Mutations in a minibinder against a Paenibacillus VapC toxin

The target was a type II toxin-antitoxin system VapC family toxin from Paenibacillus.

Target sequence: MNDVLVFDASAILALLYQEPGHEVVSKYLNTHSGLSAVNLAEIIGKTQPTGLAPNQLLSYLQLLGVQIFDLNQDLAIQIGIMRMSAKPYGLSLGDLACMALGKQLACPVITADRAWKETDYGVEIILIRP

Starting binder sequence: NEEVEKEIERLEKKLDELEEEVEEDENADSSIKDLIRFLSVILEELKKADPERKEKRIKAFNKPLDEAYEKYKEFRRRR

Predicted structure:
């Protein structure tokens, strides 16, 4: 089985917009890369003002080797459990979807959001910037 | 591999030509310019890909690049 690393929306956006930390994203992107369909939705929404069509964005991510993972029943249950303690950290549904996927795949998740480091969901967090 | 490197050079030239044409067009809007910037980022990432995956992904870049050309041509026709 491939070693998979899961990216959140902030990490992918940092790459596309060349924001600080994009070098870290680029470094990890050359392995097997996963992205939750929930995070795909976030990226599509945030790139709409550029005029990029959703299917073009999807093709770009797939060309980079990013595999999209559906939100299945097991992940939805895990997200529900995680939501019970998520409010103090300001975590969105997309944040939980990313971490739940990483936990399910037993792989690290890559994010720009420092708050994830303070959680205890049993998933390794890689930050793209200090 | 020389064939992959030649294809990369061809794609870079084609993308540069599109970028130059768009930059010289006073009526080009920010959406096509942003699309070109994203394509440039993607091509640079594909050049870093593992040898096993690189050739296929570099060749696959043709489709999104052609789509960008078609989008720009349609934009020009509608003005």
């Amino acid at each position: 089985m491939n070693d998979v690393l899961v990216f959140d929306a902030s990490a992918i956006l940092a790459l596309l917009y060349q924001e600080p930390g994009h070098e870290v994203v680029s470094k990890y992107l050359n392995t097997h890369s996963g992205l939750s369909a929930v995070n795909l939705a976030e990226i599509i929404g945030k790139t709409q003002p550029t005029g990029l069509a959703p299917n073009q964005l999807l093709s770009y991510l797939q060309l980079l080797g990013v595999q999209i993972f559906d939100l299945n029943q097991d992940l939805a249950i895990q997200i529900g459990i995680m939501r019970m303690s998520a409010k103090p950290y300001g975590l969105s549904l997309g944040d939980l979807a990313c971490m739940a996927l990483g936990k399910q795949l037993a792989c690290p998740v890559i994010t720009a959001d420092r708050a994830w480091k303070e959680t205890d969901y049993g998933v390794e967090i890689i930050l793209i910037r200090p | 591999n020389e064939e992959v490197e030649k294809e990369i050079e061809r794609l870079e030239k084609k993308l540069d030509e599109l970028e130059e044409e768009v930059e010289e067009d006073e009526n080009a809007d920010s959406s096509i310019k942003d699309l070109i910037r994203f394509l440039s980022v993607i091509l640079e990432e594909l050049k870093k890909a593992d040898p096993e995956r690189k050739e296929k992904r570099i060749k696959a870049f043709n489709k999104p690049l052609d789509e960008a050309y078609e989008k720009y041509k349609e934009f020009r026709r509608r003005r």

All structures and mutational effects described here were inferred from computed models, not measured.

Step 1. V41P with R53M gave a predicted loss against the starting design, which remained the running best. Binder Val41 had rested on target Leu15 and Gln18, whereas proline reached only Gln18 and may have strained the second helix. Met53 gave up a faint contact with target His32.

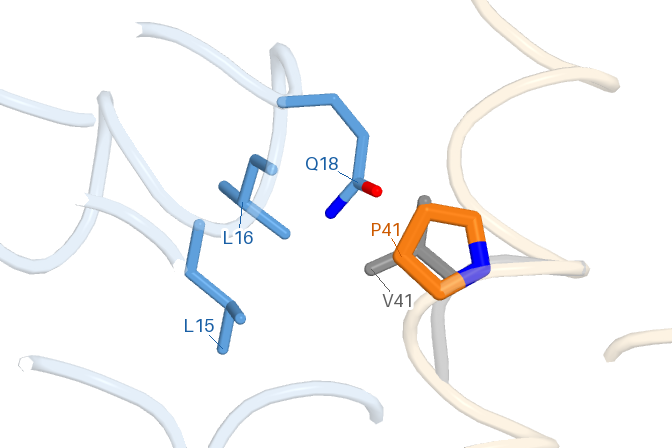
V41P near target Leu15, Leu16 and Gln18, with the old side chain gray, the new one orange and target residues blue. Only one of the repeated predictions is pictured each time, with dashes for its possible hydrogen bonds; only those that persist from model to model count as bonds in the text.

Step 2. D34L and E67N were predicted to be tolerated, without displacing the running best. Binder Leu34 kept the aspartate's contact with target Thr50 and added Tyr17, to no evident benefit. Position 67 only grazed target Gln56 in either form.

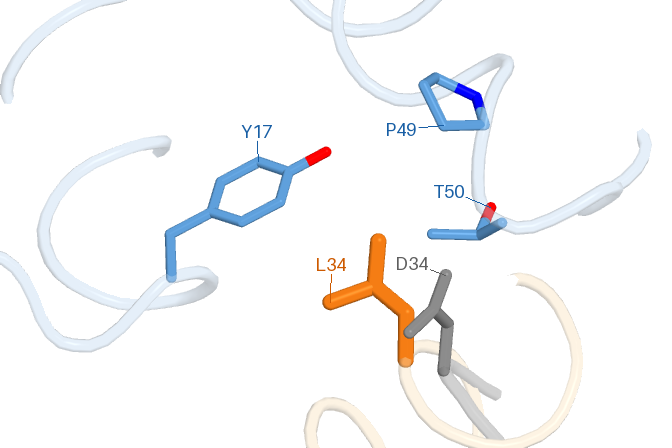
D34L beside target Tyr17, Pro49 and Thr50.

Step 3. V41A, E45P and E67Q together were predicted to be neutral and were not kept. Binder Ala41 touched target Leu16 in place of Leu15, and Gln67 made no steady contact. Pro45 retained the glutamate's packing against target Leu15, Ser26, Leu29 and Leu64. Binder positions 45 and 48 both lost hydrogen bonds to target Ser26, which suggested those bonds were dispensable here.

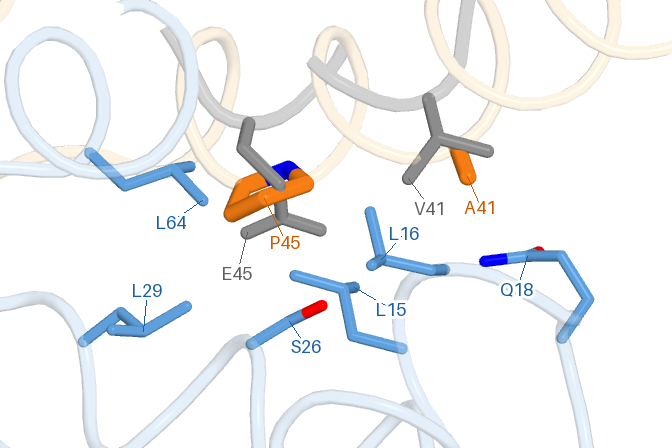
E45P and V41A with target Leu15, Leu16, Gln18, Ser26, Leu29 and Leu64.

Step 4. L35M with I42F brought a predicted loss and was discarded. Binder Met35 left target Tyr60 for Leu52 and formed a backbone hydrogen bond with Thr50. Phe42 added target Leu16 and Leu57 to the isoleucine's partners, Tyr60 and Leu64. These richer contacts did not explain the loss.

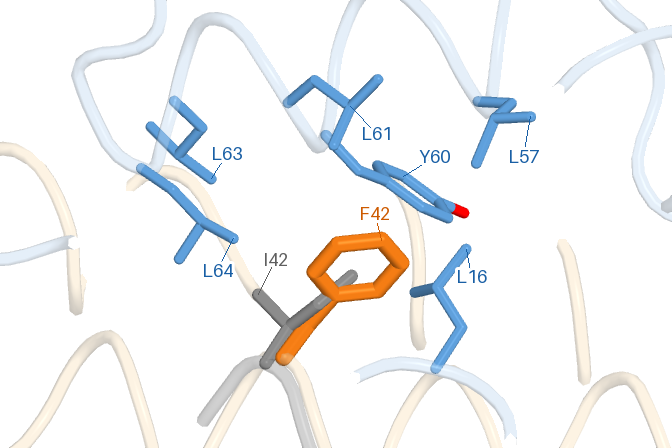
I42F among target Leu16, Leu57, Tyr60, Leu61, Leu63 and Leu64.

Step 5. L35Y and R53G produced no clear predicted change, so the running best stood. Binder Tyr35 exchanged the leucine's contact with target Tyr60 for packing on Gly51 and Leu52 and a hydrogen bond to Gln56, perhaps an even trade. Gly53 had no steady partner.

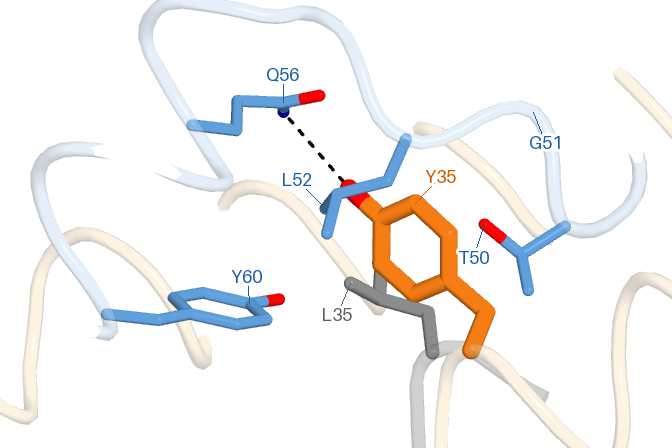
L35Y near target Thr50, Gly51, Leu52, Gln56 and Tyr60.

Step 6. D34G, L39K and E45M were predicted to be severely damaging and were dropped. The binder could not be placed reliably, so no new contacts could be read. Glycine may have weakened its helix, and lysine brought a charge where leucine had met target Tyr60, but no mutation was isolated.

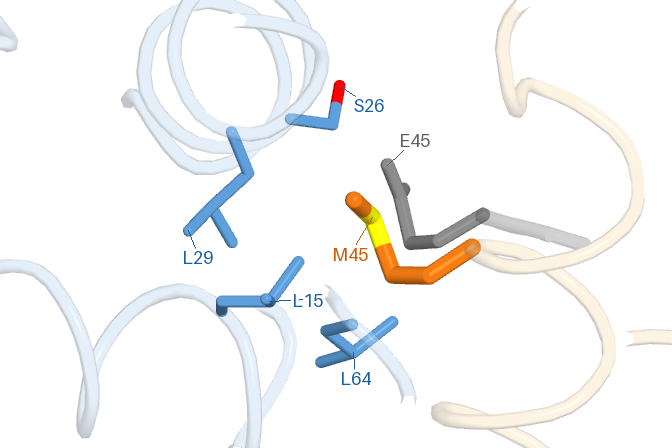
E45M with target Leu15, Ser26, Leu29 and Leu64.

Step 7. D34I, F38L and P64L caused a large predicted loss and were not adopted. Binder Phe38 had spanned target Leu16, Tyr17, Thr47, Leu52 and Tyr60, but leucine reached only Leu16 and Tyr60. The binder shifted, its Ile34 moving from target Thr50 to Leu16 and Tyr17, and its new Leu64 meeting target Tyr60 and Leu63. Removing the broad aromatic ring was one plausible cause.

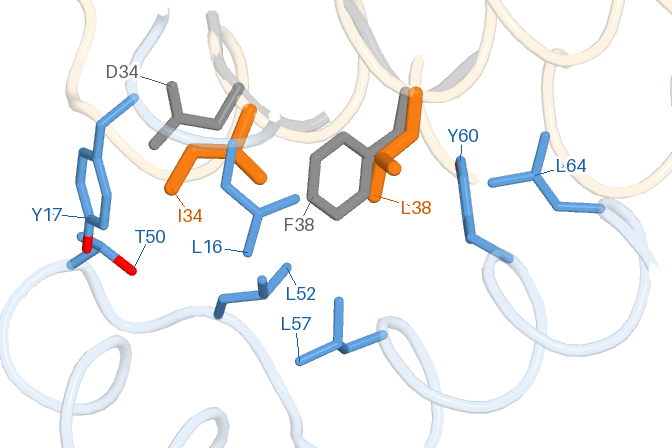
F38L and D34I near target Leu16, Tyr17, Thr50, Leu52 and Tyr60, with the old binder laid onto the new pose.

Step 8. S31A, D34I and K48R also incurred a large predicted loss, leaving the running best unchanged. Binder Ala31 touched target Leu52 instead of Thr50, while Ile34 lay against Tyr17 and Thr50. Arg48 merely brushed target Ser26, to which lysine had hydrogen-bonded. These modest changes did not account for so steep a fall.

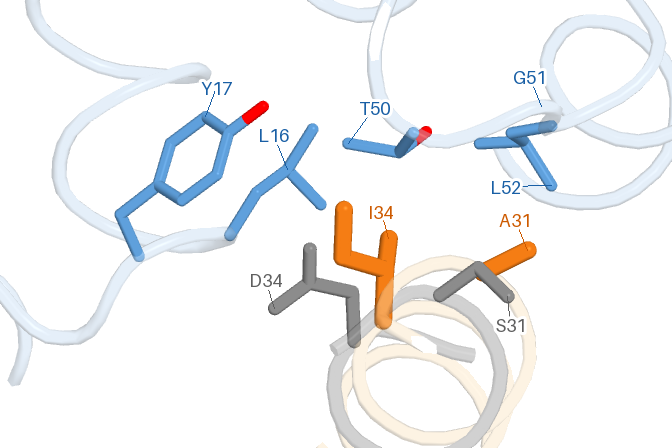
D34I and S31A near target Tyr17, Thr50 and Leu52, with the old binder laid onto the new pose.

Step 9. F38H with P64V was predicted to be damaging and was set aside. Binder His38 kept target Leu16, Tyr17 and Tyr60 but lost Thr47 and Leu52, although Val64 added target Leu63. A smaller, more polar ring probably suited this largely hydrophobic patch less well.

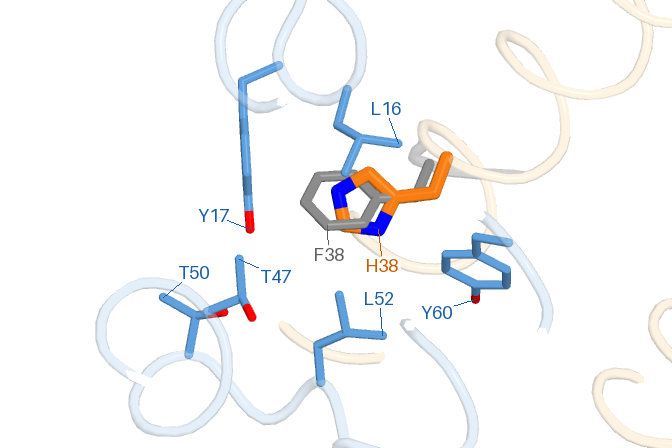
F38H amid target Leu16, Tyr17, Thr47, Thr50, Leu52 and Tyr60.

Step 10. D34I, E44Y and L46V yielded a predicted gain, and all three entered the running best. Binder Ile34 and Val46 preserved contacts with target Thr50 and Leu63, respectively, while Tyr44 grazed Ser26. Binder Lys48 gained a hydrogen bond to the backbone of target Ser26, and Arg57 settled against target Leu63. Those indirect adjustments may have helped, but no single mutation could be credited.

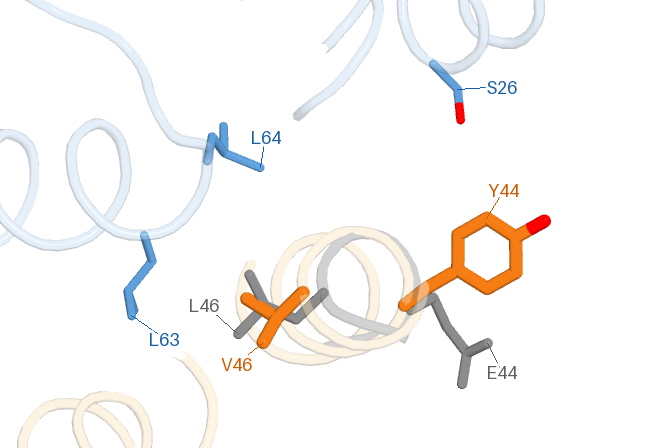
L46V and E44Y near target Ser26, Leu63 and Leu64.

Step 11. L39N with E45Q led to a large predicted loss against the new running best and was rejected. Binder Asn39 hydrogen-bonded to target Tyr60, where leucine had packed. Gln45 bonded to the backbone of target Leu64 but abandoned Leu15, Ser26 and Leu29. The binder shifted, pulling its Phe38 away from target Tyr17, Thr47 and Thr50, which probably outweighed the new bonds.

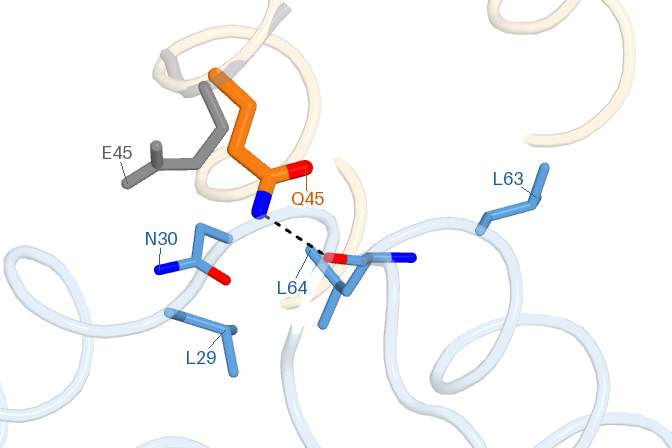
E45Q near target Leu29, Asn30, Leu63 and Leu64, with the old binder laid onto the new pose.

Step 12. S31A, F38L and I42V were predicted to be highly damaging and were not retained. No dependable binding arrangement emerged. Binder Phe38 and Ile42 had both packed against target Tyr60 and nearby leucines, so shrinking both may have hollowed out the interface.

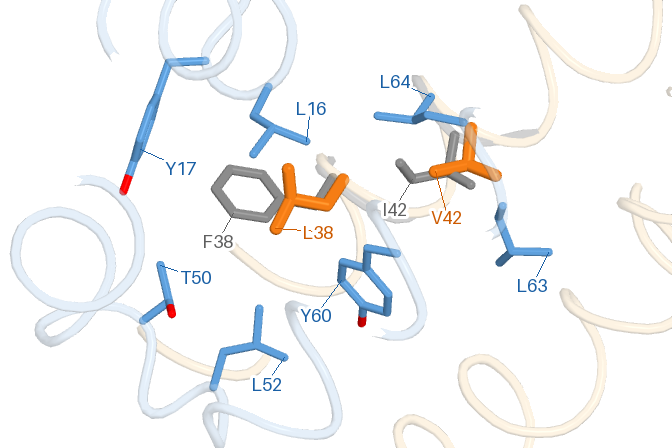
F38L and I42V laid onto the earlier pose, near target Leu16, Tyr17, Leu52, Tyr60, Leu63 and Leu64.

Step 13. S31H, I42Y and D50L resulted in a large predicted loss, and the running best stayed. The binder's position was again uncertain. Its Ser31 had lain against target Thr50, and its Asp50 had scarcely met target Thr31. A bulky, hydroxyl-bearing Tyr42 may have fitted poorly where isoleucine had met target Tyr60, Leu63 and Leu64.

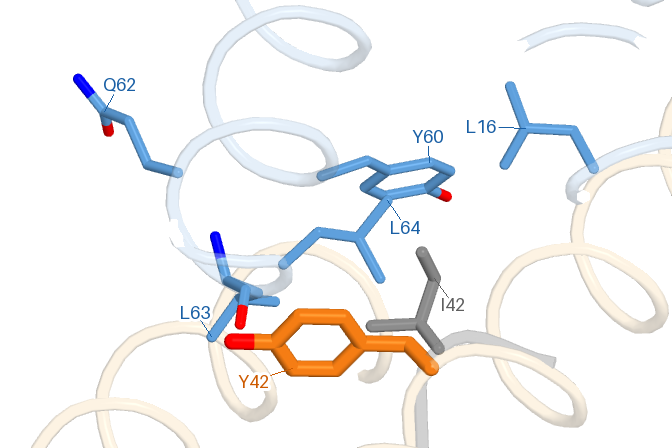
I42Y laid onto the earlier pose, near target Leu16, Tyr60, Gln62, Leu63 and Leu64.

Step 14. S31A with L39N was predicted to be advantageous and became the running best. Binder Ala31, a good helix former, stayed against target Thr50. Asn39 both packed on target Tyr60 and hydrogen-bonded to it, an arrangement suited to tyrosine's ring and hydroxyl, while Ile34 gained target Tyr17. Either mutation could have supplied the gain. Their acceptance here cast suspicion on E45Q in step 11 and K48R in step 8, although the backgrounds differed.

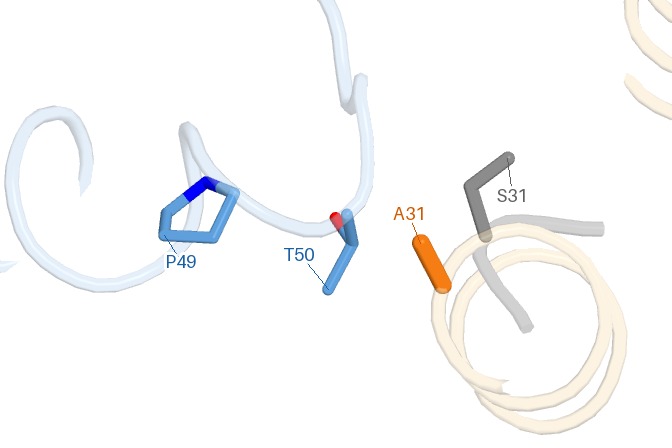
S31A beside target Pro49 and Thr50.

Step 15. I42V, K48L and F61Y gave a large predicted loss and were discarded. Binder Val42 no longer reached target Leu64, and Leu48 could not reproduce the lysine's hydrogen bond to target Ser26. Either may have mattered, although that bond had been lost harmlessly in step 3. Position 61 still only skimmed target Leu63.

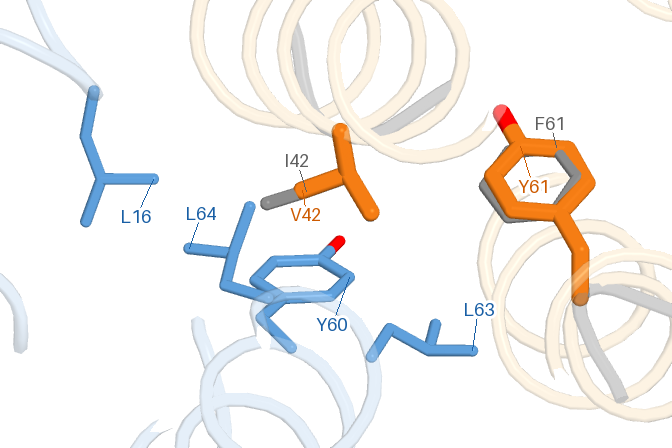
I42V and F61Y near target Leu16, Tyr60, Leu63 and Leu64.

Step 16. R37N with P64L was predicted to be severely damaging, with no change to the running best. The model found no convincing placement. Binder Arg37 had lacked a steady partner, whereas Pro64 had rested on target Tyr60. Replacing the proline may have disturbed that fit, though asparagine could also have weakened the second helix.

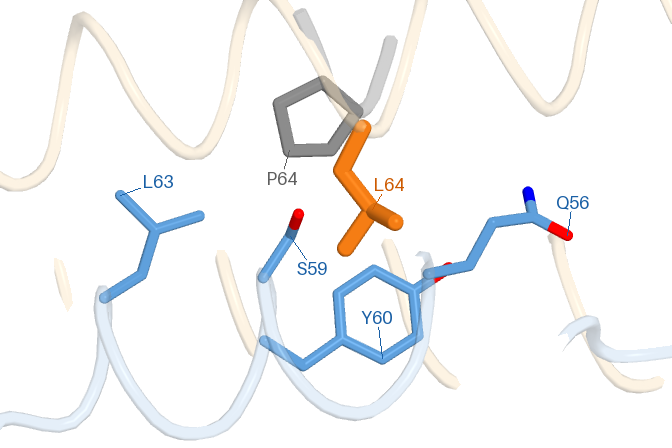
P64L laid onto the earlier pose, near target Gln56, Ser59, Tyr60 and Leu63.

Step 17. R57W, E67H and A68K produced a large predicted loss and were dropped. Binder Trp57 still lay on target Leu63, His67 lost a faint contact with Gln56, and Lys68 brushed Thr50 and Gly51 instead of Gln56. Packing was lost between binder Ile34, Asn39 and Glu45 and target Tyr17, Tyr60 and Leu15, respectively. The altered third helix may thus have unseated the second.

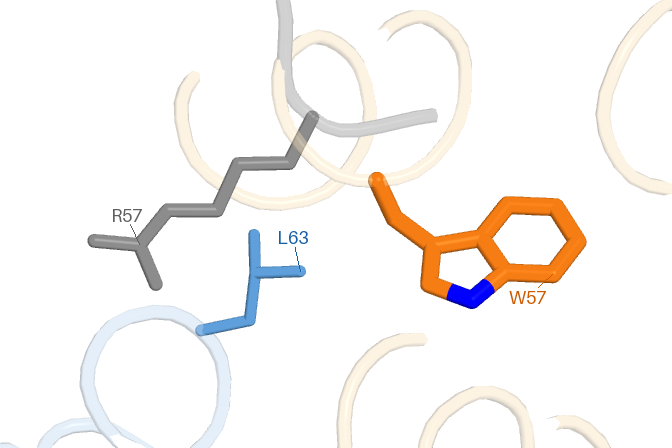
R57W beside target Leu63, with the old binder laid onto the new pose.

Step 18. With F38V, E45Y and F61L, the predicted loss was again large, and none was kept. No trustworthy complex was obtained. Binder position 61 had been marginal, but Val38 removed the central ring, and Tyr45 may have crowded the site formed by target Leu15, Ser26, Leu29 and Leu64.

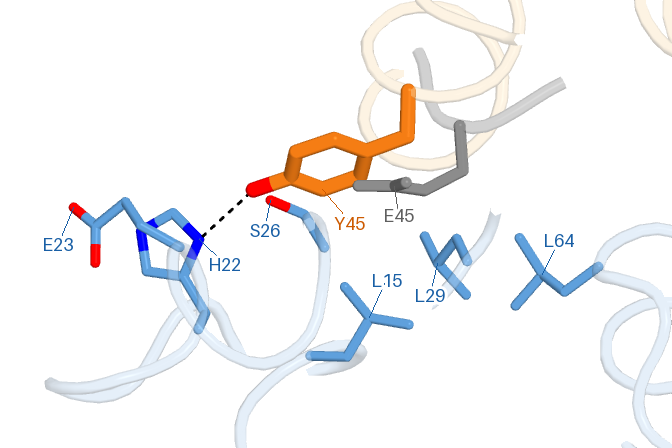
E45Y near target Leu15, His22, Glu23, Ser26, Leu29 and Leu64.

Step 19. F38L with V41A was predicted to be highly damaging and was rejected. Binder Leu38 kept target Leu16, Leu52 and Tyr60 but lost Tyr17 and Thr50, while Ala41 hardly reached Leu15 and Gln18. Since V41A had been tolerated among other mutations in step 3, the missing ring was the likelier cause.

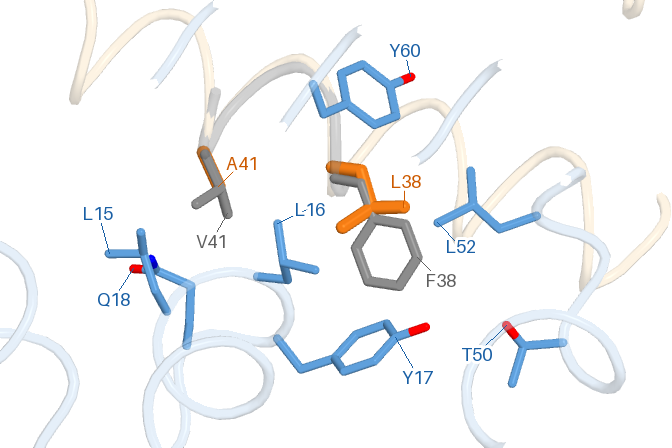
F38L and V41A with target Leu15, Leu16, Tyr17, Gln18, Thr50, Leu52 and Tyr60.

The best design overall came from step 14 and carried S31A, D34I, L39N, E44Y and L46V. It was a predicted gain over the start, with a confidently modelled interface.

Final binder sequence: NEEVEKEIERLEKKLDELEEEVEEDENADSAIKILIRFNSVILYEVKKADPERKEKRIKAFNKPLDEAYEKYKEFRRRR

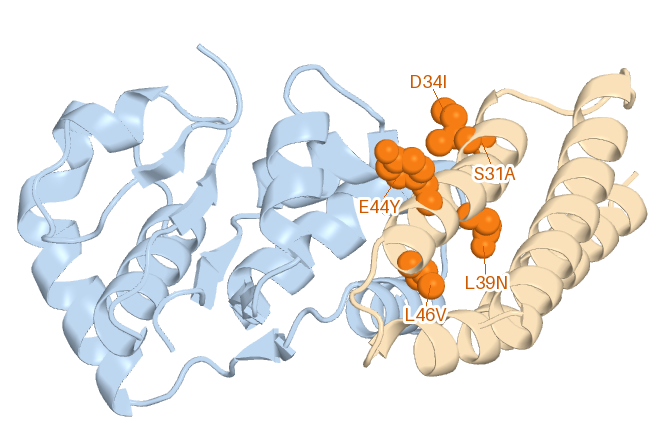
The final complex, with the target pale blue, the binder pale orange and side chains that differ from the start as orange spheres.

The predictions favored an interface carried by the binder's second helix, with phenylalanine at 38 spanning target Leu16, Tyr17, Thr50, Leu52 and Tyr60, and isoleucine at 42 against Tyr60, Leu63 and Leu64. Every variant that replaced either fared worse, though always alongside other mutations. Around this core, they favored binder Ala31 and Ile34 at target Thr50, Asn39 hydrogen-bonding to Tyr60, and compact hydrophobic Val41 and Val46 at Leu15 and Leu63. Binder position 45 appeared to need a side chain that packed among target Leu15, Ser26, Leu29 and Leu64, as glutamate and proline did. Binder Lys48 at target Ser26 and Pro64 at target Tyr60 seemed best preserved. The predictions argued against smaller side chains at 38, aromatic or shorter ones at 42, and new contacts that came at the price of shifting the helix.